Antibody Fv Variants Against a DUF4031 Domain-Containing Protein

The target is a DUF4031 domain-containing protein from Propionibacteriales.

Target sequence: MTVYVDDYRTEARVGHLTARWSHLMADSVAELVAFAGRLGLQPAWLQDKPGGVHFDVTDPTRTEAIRLGAVPIRCRSEEWRRVVDEARQQHSGPRRPRRYPVEPG

Starting antibody Fv, with VH and VL each numbered sequentially from its own first residue: VH: EVKLVESGGGLVQPGGSRKLSCAASGFTVNENGMAWVRQAPGKGPEWVAFIQRGLDIAYYADTVTGRFTISRENAKNTLYLEMSSLRSEDTAMYYCARQGDGPEGFYYFDYWGQGTSVTVSS VL: DVVMTQTPLSLPVSLGDQASISCRSSQSLLLDGEFNFLHWYLQKPGQSPKLLIYKASSRFSGVPDRFSGSGSGTDFTLKISRVEAEDLGVYFCSQALQWPLTFGGGTKLEIK

Folding the sequences together gives this model.
């Protein structure tokens, strides 16, 4: 079972943190949540969106994810489209509020 | 065998400073998320600080933000808690704790040290 | 903050009794309809806490099968089918869904 991180690396402000952000995705929500936990992300930060279930990760967290075995994928590649399509199928429904990452202290 | 050994506690005056250490063995302190959790006498544990595996990204309880700093020193395999502006309500047993590394590894702590006591009184 | 409320505060038992401990959270700990981020610890006298149950119902390595956890959302239960002397101490539930991580106030399991 595989966890993926893309190279979106786009600057945005999330809460009070401005960083470059990419997407952490997986073959299943269970794998995604477990892997995010190893990175120290809060489970509540899971983004369950129609565009695909993911966690938002900063560049340093992306690097650590790859070191832990996440597969880097290039945005708009064929593999990326497959992974995003699978993440979209994981979307459940509206009762789950999005939570942003809290600024690292 | 995983072991965590805290040290550096003791009696300190209000407004004082103290640096706690947690010596780790049986694993590399950078391989896991690490936490400080404190417990006042007769009360439940209170999470204090957390530092991400592999990174210097840290999170703090509101009660200690701006006063406490969690860090680690990989060369010594040691976790630290620097405490400043200490108050009587900071009096507690301070535990170093390791985040579990399994596939279920969200913020349960699989190993805790024996604790080091900090008493803040005049 | 997620408030964790445990009942009873003290639970006197005889050895061999069943024991049941309740933990209630101020908001749901269920993520994505599937994962409950609720853990149970035992703190024996003079010791630091030790993990018993994670994700509401999974026993940690080395924990006897007389311990079982159940519940979902906001209401959780830890059961001990036959209490032994080594089970005495204070039991804490903990939520790990979001910061700050929070613990219940504890339930003291003690001999009558």
């Amino acid at each position: 079972m595989t966890v993926y991180v893309d190279d979106y690396r786009t600057e945005a402000r999330v809460g009070h943190l401005t960083a470059r952000w990419s997407h952490l995705m997986a073959d299943s929500v269970a794998e995604l949540v477990a892997f995010a936990g190893r990175l120290g992300l809060q489970p509540a930060w899971l983004q369950d969106k129609p565009g695909g279930v993911h966690f938002d990760v900063t560049d340093p967290t992306r690097t650590e994810a790859i070191r832990l075995g996440a597969v880097p994928i290039r945005c708009r590649s064929e593999e990326w489209r497959r992974v995003v399509d699978e993440a979209r199928q994981q979307h459940s429904g509206p009762r789950r509020p999005r939570r942003y990452p809290v600024e690292p202290g | 065998e995983v072991k965590l050994v805290e040290s550096g506690g003791g009696l300190v005056q209000p407004g004082g400073s103290r640096k706690l250490s947690c010596a780790a063995s049986g694993f590399t302190v950078n391989e896991n998320g690490m936490a400080w959790v404190r417990q006042a006498p007769g009360k439940g544990p209170e999470w204090v600080a957390f530092i991400q595996r592999g990174l210097d990204i840290a999170y703090y309880a509101d009660t200690v933000t701006g006063r406490f700093t969690i860090s680690r020193e990989n060369a010594k395999n040691t976790l630290y808690l620097e405490m400043s502006s200490l108050r009587s309500e900071d009096t507690a047993m301070y535990y170093c704790a390791r985040q579990g590394d399994g596939p279920e590894g969200f913020y349960y702590f699989d190993y805790w040290g024996q604790g080091t006591s900090v008493t803040v009184s005049s | 903050d997620v408030v964790m409320t445990q009942t009873p505060l003290s639970l006197p038992v005889s050895l061999g009794d069943q024991a049941s401990i309740s933990c209630r959270s101020s908001q749901s700990l269920l993520l994505d309809g599937e994962f409950n981020f609720l853990h149970w610890y035992l703190q024996k006298p003079g010791q630091s806490p030790k993990l018993l149950i994670y994700k509401a119902s999974s026993r940690f390595s080395g924990v006897p099968d007389r311990f079982s956890g159940s519940g979902s959302g906001t209401d959780f239960t830890l059961k001990i089918s036959r209490v032994e002397a080594e089970d005495l101490g204070v039991y804490f539930c903990s939520q790990a869904l979001q910061w700050p991580l929070t613990f219940g106030g504890g339930t003291k399991l003690e001999i009558k």

Every structure and outcome below is computed, not measured: the effect of each change is inferred from how a structure prediction model judges the interface.

The first variant makes one change in CDR-H2 of the starting design, VH Q52R. Gln52 hydrogen-bonds through its side chain to the backbone of target Leu39 and rests against that residue. When Q52R is introduced into the running best, predicted binding to the target is greatly improved, so it is carried forward. Arg52 keeps the hydrogen bond to Leu39, touches Gly40, and adds a hydrogen bond to Thr61 and a salt bridge with Glu103. The likely reason is that arginine brings a positive charge to a spot with an acidic partner in reach. One contact is lost elsewhere: the backbone hydrogen bond from VL Trp99 to target Gln42.

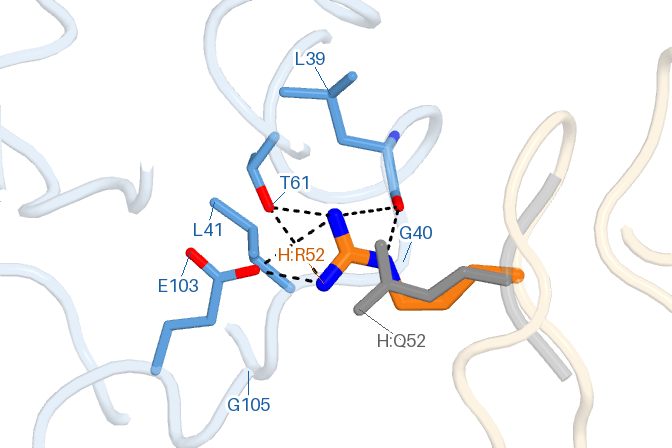
Close-up of VH Q52R, with the old side chain in gray, the new one in orange and target residues Leu39, Gly40, Leu41, Thr61, Glu103 and Gly105 in blue. The close-ups each come from a single predicted structure, whose polar contacts are dashed; only those that persist from model to model count as bonds in the text.

The next variant pairs VH R52V with VL L31V. Arg52 has the contacts just described, while Leu31, in CDR-L1, packs against target Val33, Pro43 and Leu46. In terms of binding the target, R52V and L31V together presumably make the binder far inferior to the running best, which stays as it was. The model no longer finds a dependable placement for the antibody, so there are no new contacts to read. Valine can neither hydrogen-bond through its side chain nor carry a charge, which probably matters at position 52, but the pair doesn't show how much the shorter side chain at position 31 contributes.

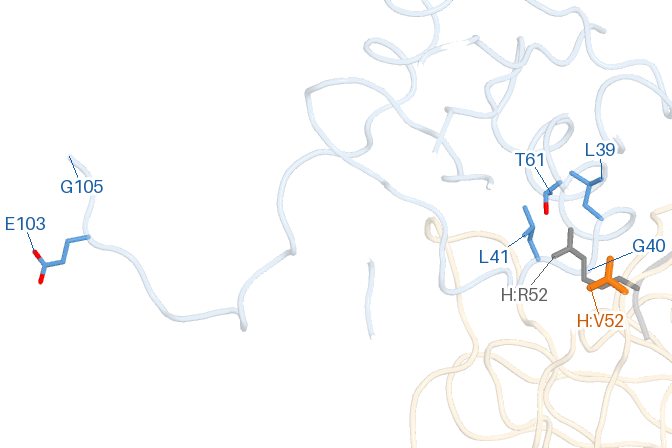
Close-up of VH R52V, with target residues Leu39, Gly40, Leu41, Thr61, Glu103 and Gly105.

VL F37S is a single change in CDR-L1. Phe37 lies against target Val33 and Pro43, both nonpolar. Should F37S be made, recognition of the target is predicted to deteriorate severely, and the running best is kept. The predicted complex loses its definition, leaving no trustworthy contacts for Ser37. A small polar side chain probably cannot replace the greasy surface that phenylalanine offers here.

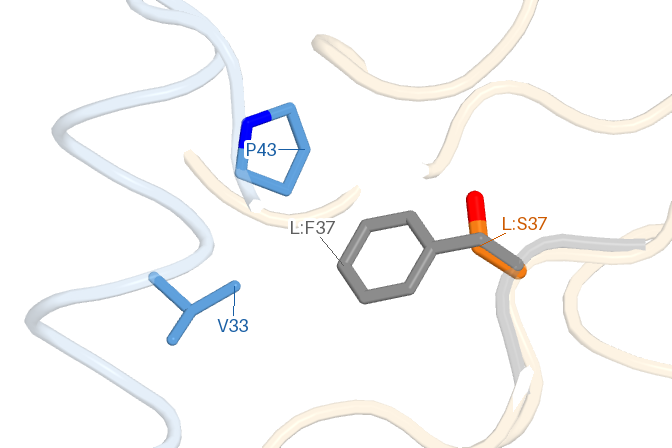
Close-up of VL F37S, laid onto the earlier design's pose, with target residues Val33 and Pro43.

Another variant combines VH F106I, in CDR-H3, with VL F35L, in CDR-L1. Both phenylalanines meet the target's nonpolar helical surface: Phe106 packs on Val33, and Phe35 on Val29, Ala30 and Val33. The F106I and F35L changes seem to do nothing to predicted binding when made together, and the running best stays in place. Ile106 has no lasting contact with the target, and Leu35 keeps only Val33, though VL Leu97 now also packs on Pro43. Perhaps the outcome holds level because both replacements are still nonpolar.

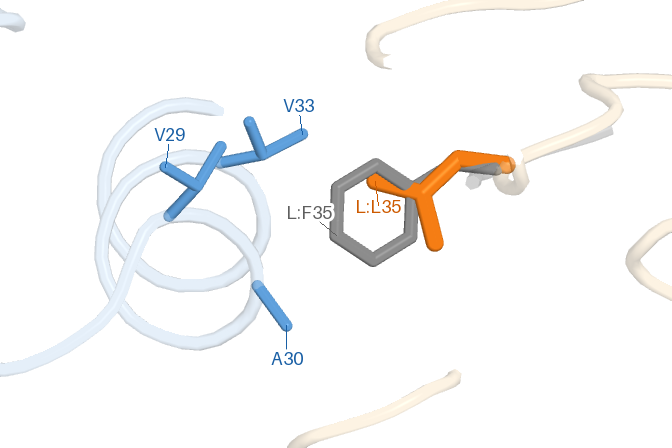
Close-up of VL F35L, with target residues Val29, Ala30 and Val33.

VH R53F returns to CDR-H2. Arg53 sits in a mixed setting: it forms a salt bridge with target Glu64 and packs on Leu68, yet lies close to the like-charged Arg38 and Arg67. When R53F is introduced into the running best, predicted binding to the target is severely weakened, and the change is dropped. No reliable pose remains. Phenylalanine could still offer a nonpolar surface, but it cannot pair with Glu64, and that lost charge is a reasonable suspect.

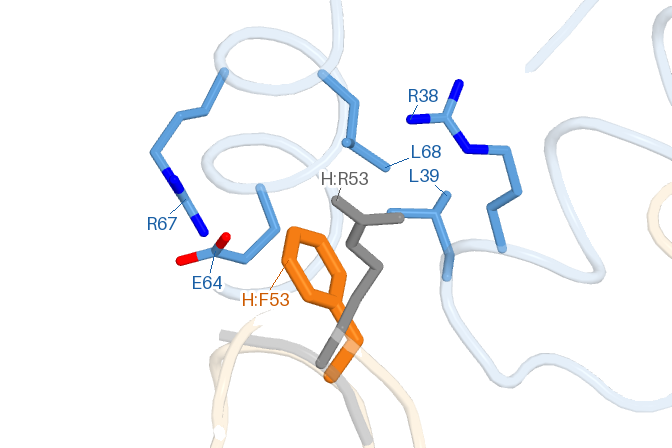
Close-up of VH R53F, with target residues Arg38, Leu39, Glu64, Arg67 and Leu68.

Tyrosine is tried at the same position alongside a second CDR-H2 change: VH F50G and VH R53Y. Phe50 packs on target Gly40, and Arg53 has the contacts described above. In terms of binding the target, F50G and R53Y presumably make the binder far inferior to the running best, which remains unchanged. Again the model offers no firm arrangement of the two proteins. Tyrosine, like phenylalanine, lacks arginine's positive charge, while glycine removes the side chain at position 50 altogether. The pair cannot say which loss matters more.

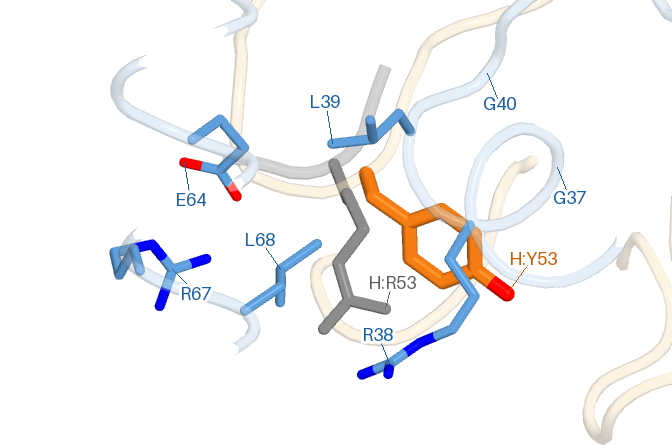
Close-up of VH R53Y, with target residues Gly37, Arg38, Leu39, Gly40, Glu64, Arg67 and Leu68.

The next pair is VH E31V, in CDR-H1, and VH F106M, in CDR-H3. In the running best, Glu31 forms a salt bridge with target Arg67, and Phe106 packs on Val33. Should E31V and F106M be made, recognition of the target is expected to deteriorate, so neither is kept. Val31 finds no stable partner, and Met106 makes only slight contact with Val33, although the backbone of VL Trp99 regains its hydrogen bond to Gln42. Losing the charge pair with Arg67 may be part of the cost, but the two changes are not separated.

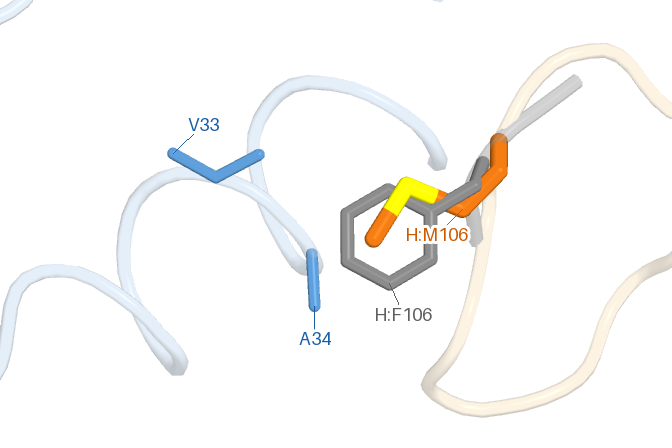
Close-up of VH F106M, with target residues Val33 and Ala34.

VH G105I puts a bulky side chain into CDR-H3. Gly105 lies at the edge of the interface, with only slight contact to target Ala34, Gly37 and Arg38. The G105I change seems to hurt predicted binding, and the running best stands. Ile105 still grazes Ala34 and Gly37 but no longer Arg38. So small a difference doesn't explain the result; the added bulk may simply be awkward in this loop.

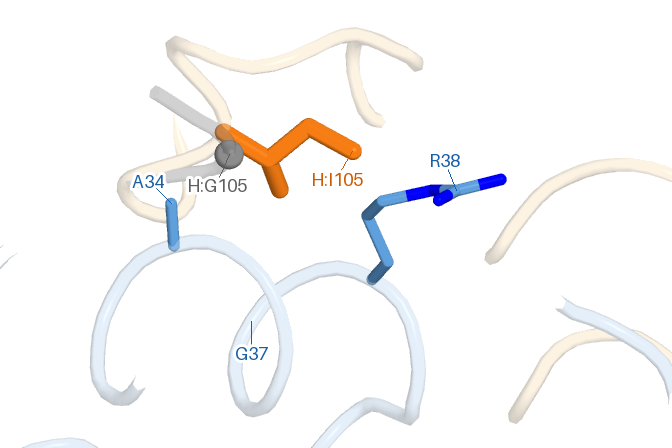
Close-up of VH G105I, with target residues Ala34, Gly37 and Arg38.

Two enlargements come together in VH G54L, in CDR-H2, and VL L97F, in CDR-L3. Gly54 has marginal contact with target Glu64 and Arg67. Leu97 packs on Ala44 and shares a backbone-to-backbone hydrogen bond with it. When G54L and L97F are introduced into the running best, predicted binding to the target is severely weakened, and both are set aside. The interface is no longer confidently modelled. Both new side chains are larger, so crowding is possible, but nothing shows which position is responsible.

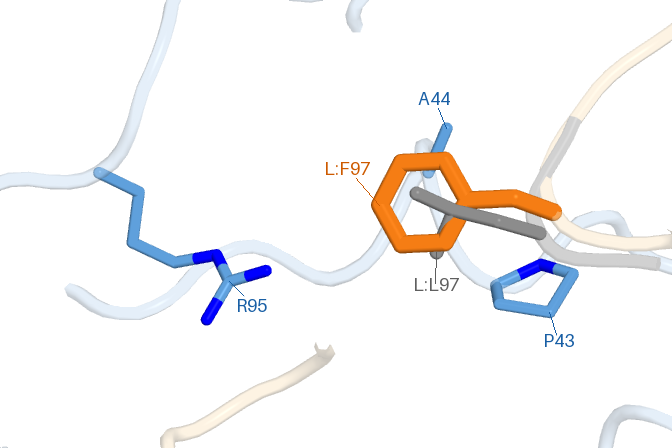
Close-up of VL L97F, with target residues Pro43, Ala44 and Arg95.

VH D101S, in CDR-H3, is paired with VL W99L, in CDR-L3. Asp101 forms a salt bridge with target Arg38, and Trp99 packs on Gln42. In terms of binding the target, D101S and W99L presumably make the binder far inferior to the running best, which is retained. The predicted pose falls apart, so the replacements have no contacts worth describing. Serine carries no charge and cannot keep the salt bridge with Arg38, a plausible cause, though W99L is present too.

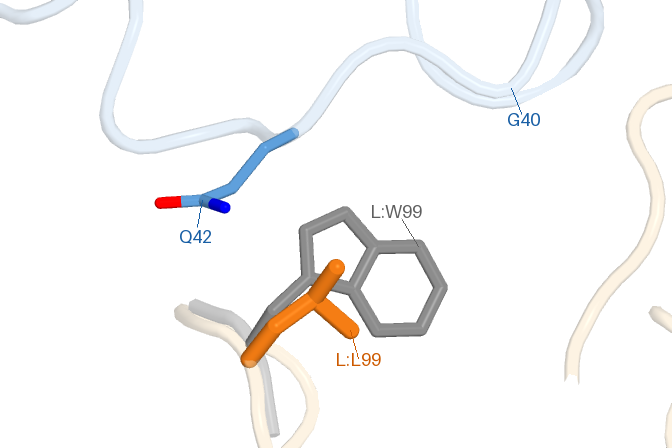
Close-up of VL W99L, laid onto the earlier design's pose, with target residues Gly40 and Gln42.

W99L appears again, now with VL E34M in CDR-L1. Glu34 has no steady contact with the target, and Trp99 packs on Gln42 as before. Should E34M and W99L be made, recognition of the target is predicted to improve, and both changes are carried forward. Met34 packs on Val29, while Leu99 keeps its place on Gln42 and adds a backbone hydrogen bond to it. Swapping a charged side chain for a nonpolar one beside a valine is a likely benefit, though the pair doesn't isolate it. The result also shows that W99L need not be harmful in itself, which shifts suspicion for the previous variant toward D101S. There are losses too: VH Tyr59 leaves Trp45, and VH Tyr107 gives up its hydrogen bond to the backbone of Leu41.

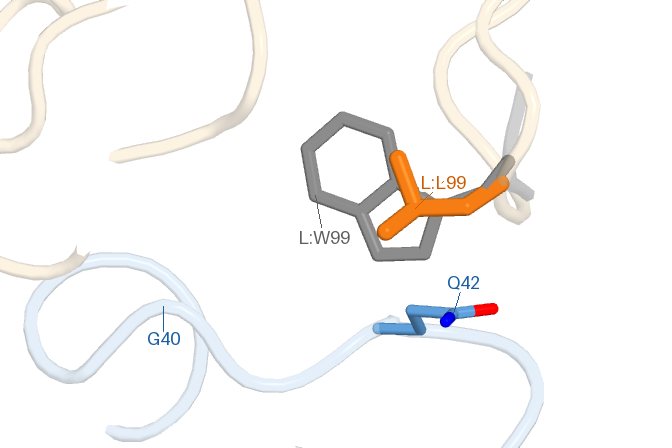
Close-up of VL W99L, with target residues Gly40 and Gln42.

VH Y59V is a single change in CDR-H2. In the new running best, Tyr59 packs on target Pro104, near the end of the chain. The Y59V change seems to hurt predicted binding badly, and it is not kept. The model can no longer place the partners with confidence. Valine is much smaller and has no aromatic ring, so it probably cannot cover the same surface.

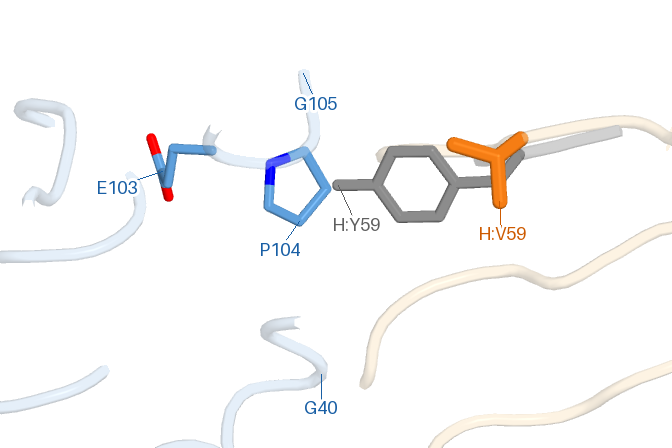
Close-up of VH Y59V, laid onto the earlier design's pose, with target residues Gly40, Glu103, Pro104 and Gly105.

Two subtle swaps follow: VH I57L in CDR-H2 and VL L31I in CDR-L1. Ile57 only grazes target Pro104 and Gly105, while Leu31 packs on Val33, Pro43 and Leu46. When I57L and L31I are introduced into the running best, predicted binding to the target is weakened, and the earlier residues stay. Leu57 gains a firmer contact with Gly105, but Ile31 has only loose contact with Pro43, Leu46 and Arg98. The poorer fit at position 31 may outweigh the gain at 57, since isoleucine is as greasy as leucine but differently shaped.

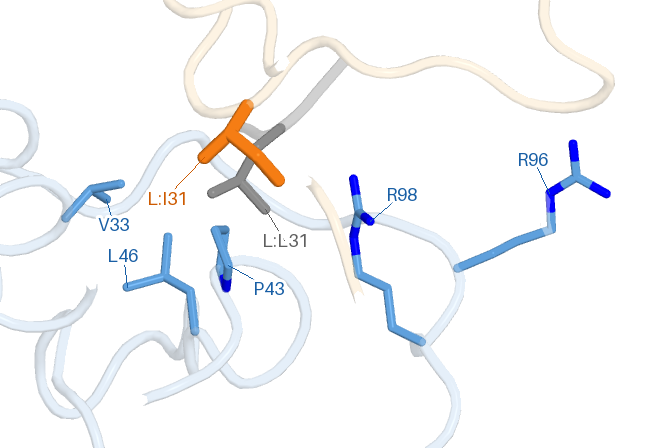
Close-up of VL L31I, with target residues Val33, Pro43, Leu46, Arg96 and Arg98.

VH R53M and VH F106D come as a pair. Arg53 packs on target Leu68 with the like-charged Arg38 nearby, and Phe106 packs on Val33 and Ala34. In terms of binding the target, R53M and F106D presumably make the binder far inferior to the running best, which is left as it is. Met53 still packs on Leu68, but Asp106 holds no lasting contact. The whole pose shifts, and the salt bridge between VH Asp101 and Arg38 disappears. A charged side chain is poorly suited to the nonpolar patch that Phe106 covers, a probable factor, although R53M may contribute.

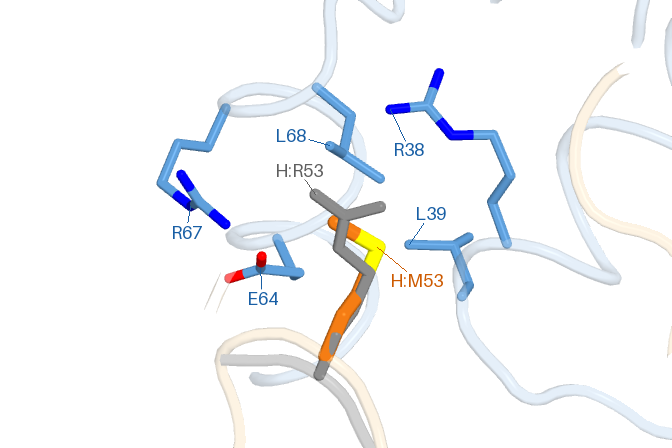
Close-up of VH R53M, with target residues Arg38, Leu39, Glu64, Arg67 and Leu68.

VL L97R tests CDR-L3 alone. Leu97 packs on target Pro43 and Ala44 and shares the backbone-to-backbone hydrogen bond with Ala44. Should L97R be made, recognition of the target is predicted to deteriorate severely, so leucine remains. No credible interface is left to inspect. A long, charged side chain is probably a poor match for the nonpolar surface of Pro43 and Ala44.

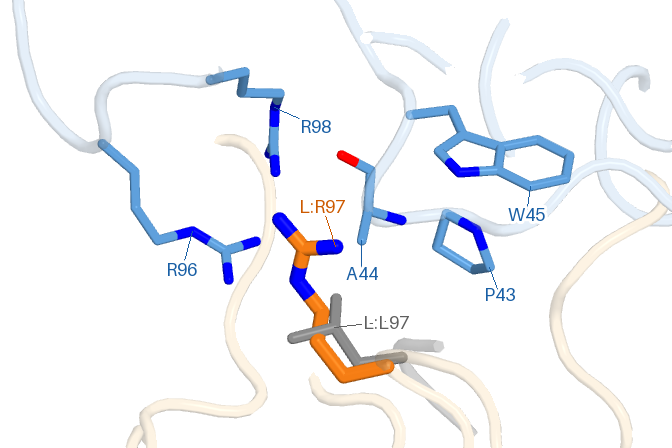
Close-up of VL L97R, laid onto the earlier design's pose, with target residues Pro43, Ala44, Trp45, Arg96 and Arg98.

The next variant joins VH Y107N, in CDR-H3, to VL D32E, in CDR-L1. Tyr107 hydrogen-bonds through its side chain to the backbone of target Gly40 and packs on Gly40, Leu41 and Pro43. Asp32 packs on Leu46 and Asp48, despite sharing a negative charge with Asp48. The Y107N and D32E changes seem to help predicted binding, and both are carried forward. Asn107 has only faint contact with Gln42 and Pro43. Glu32 keeps its neighbors, like charge included, and adds Val29, perhaps because its side chain is longer. VH Phe50 and Tyr59 also pack on Gly40 and Trp45, while VL Leu99 loses its backbone hydrogen bond to Gln42. These contacts don't explain why giving up Tyr107 costs so little.

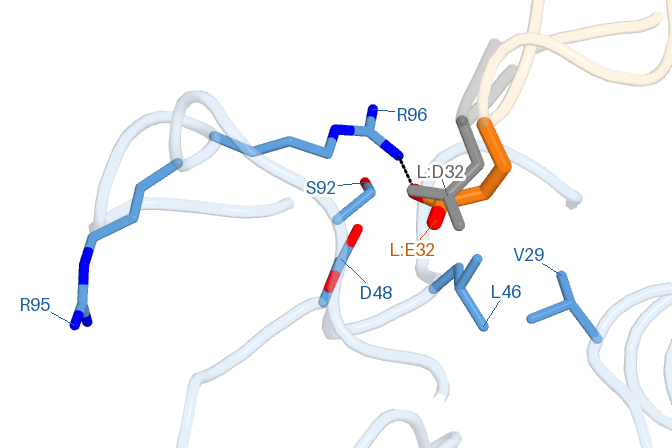
Close-up of VL D32E, with target residues Val29, Leu46, Asp48, Ser92, Arg95 and Arg96.

VH N32H, in CDR-H1, is combined with VL L101Y, in CDR-L3. Asn32 has no steady contact with the target, and Leu101 only brushes Gln42. When N32H and L101Y are introduced into the running best, predicted binding to the target is left essentially unchanged, and neither is adopted. His32 remains without a steady partner. Tyr101 packs on Gln42 and hydrogen-bonds to it, yet these extra contacts bring no predicted gain.

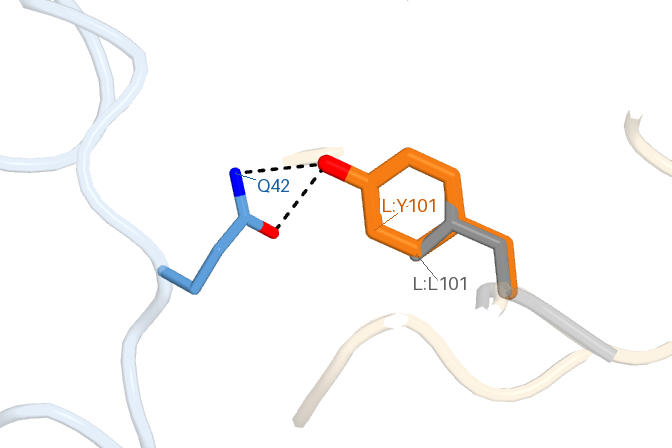
Close-up of VL L101Y, with target residue Gln42.

The overall best is therefore the design carrying VH Q52R and Y107N with VL D32E, E34M and W99L, predicted to bind far better than the starting antibody.

Final antibody Fv, VH and VL: VH: EVKLVESGGGLVQPGGSRKLSCAASGFTVNENGMAWVRQAPGKGPEWVAFIRRGLDIAYYADTVTGRFTISRENAKNTLYLEMSSLRSEDTAMYYCARQGDGPEGFNYFDYWGQGTSVTVSS VL: DVVMTQTPLSLPVSLGDQASISCRSSQSLLLEGMFNFLHWYLQKPGQSPKLLIYKASSRFSGVPDRFSGSGSGTDFTLKISRVEAEDLGVYFCSQALQLPLTFGGGTKLEIK

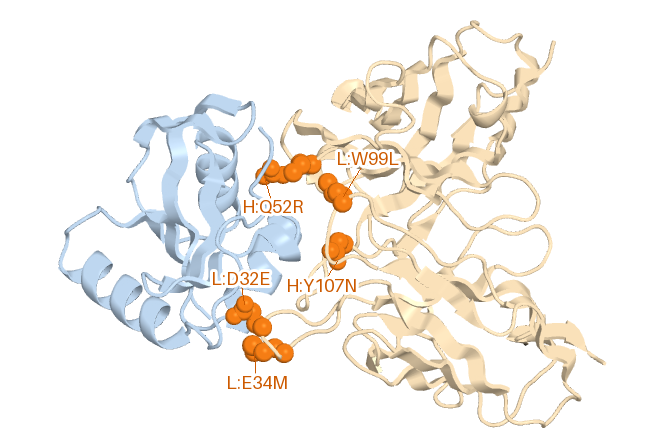
The whole final complex, with the target in pale blue, the binder in pale orange and the side chains that differ from the start as orange spheres.

What does this target want from a binder? The predictions favor a nonpolar light-chain surface against Val29, Ala30, Val33, Pro43 and Ala44. Phe37 should stay large and greasy, and Leu97 should not become charged; each was tested alone. Leucine also looks best at VL 31, though valine and isoleucine were tried there only alongside other changes. Methionine at 34 and leucine at 99 are favored as a pair, and Phe35 appears to tolerate leucine.

On the heavy chain, arginine at 52 is the clearest gain. It reaches the Leu39 backbone and Thr61, though its salt bridge with Glu103 is absent from the final model. Arg53 is best kept despite its positive neighbors: phenylalanine fails there alone, and tyrosine and methionine fail in company. Tyr59 should stay aromatic, or at least not shrink to valine. Asp101 probably needs its negative charge to pair with Arg38. Position 106 seems to accept isoleucine but is a doubtful place for an acid.

The predictions also advise against bulk at VH Gly105, and perhaps at Gly54, where the evidence comes from a pair. Added contacts alone are no guarantee: Tyr101 gains them without predicted benefit, while Asn107 loses them in a variant that improves.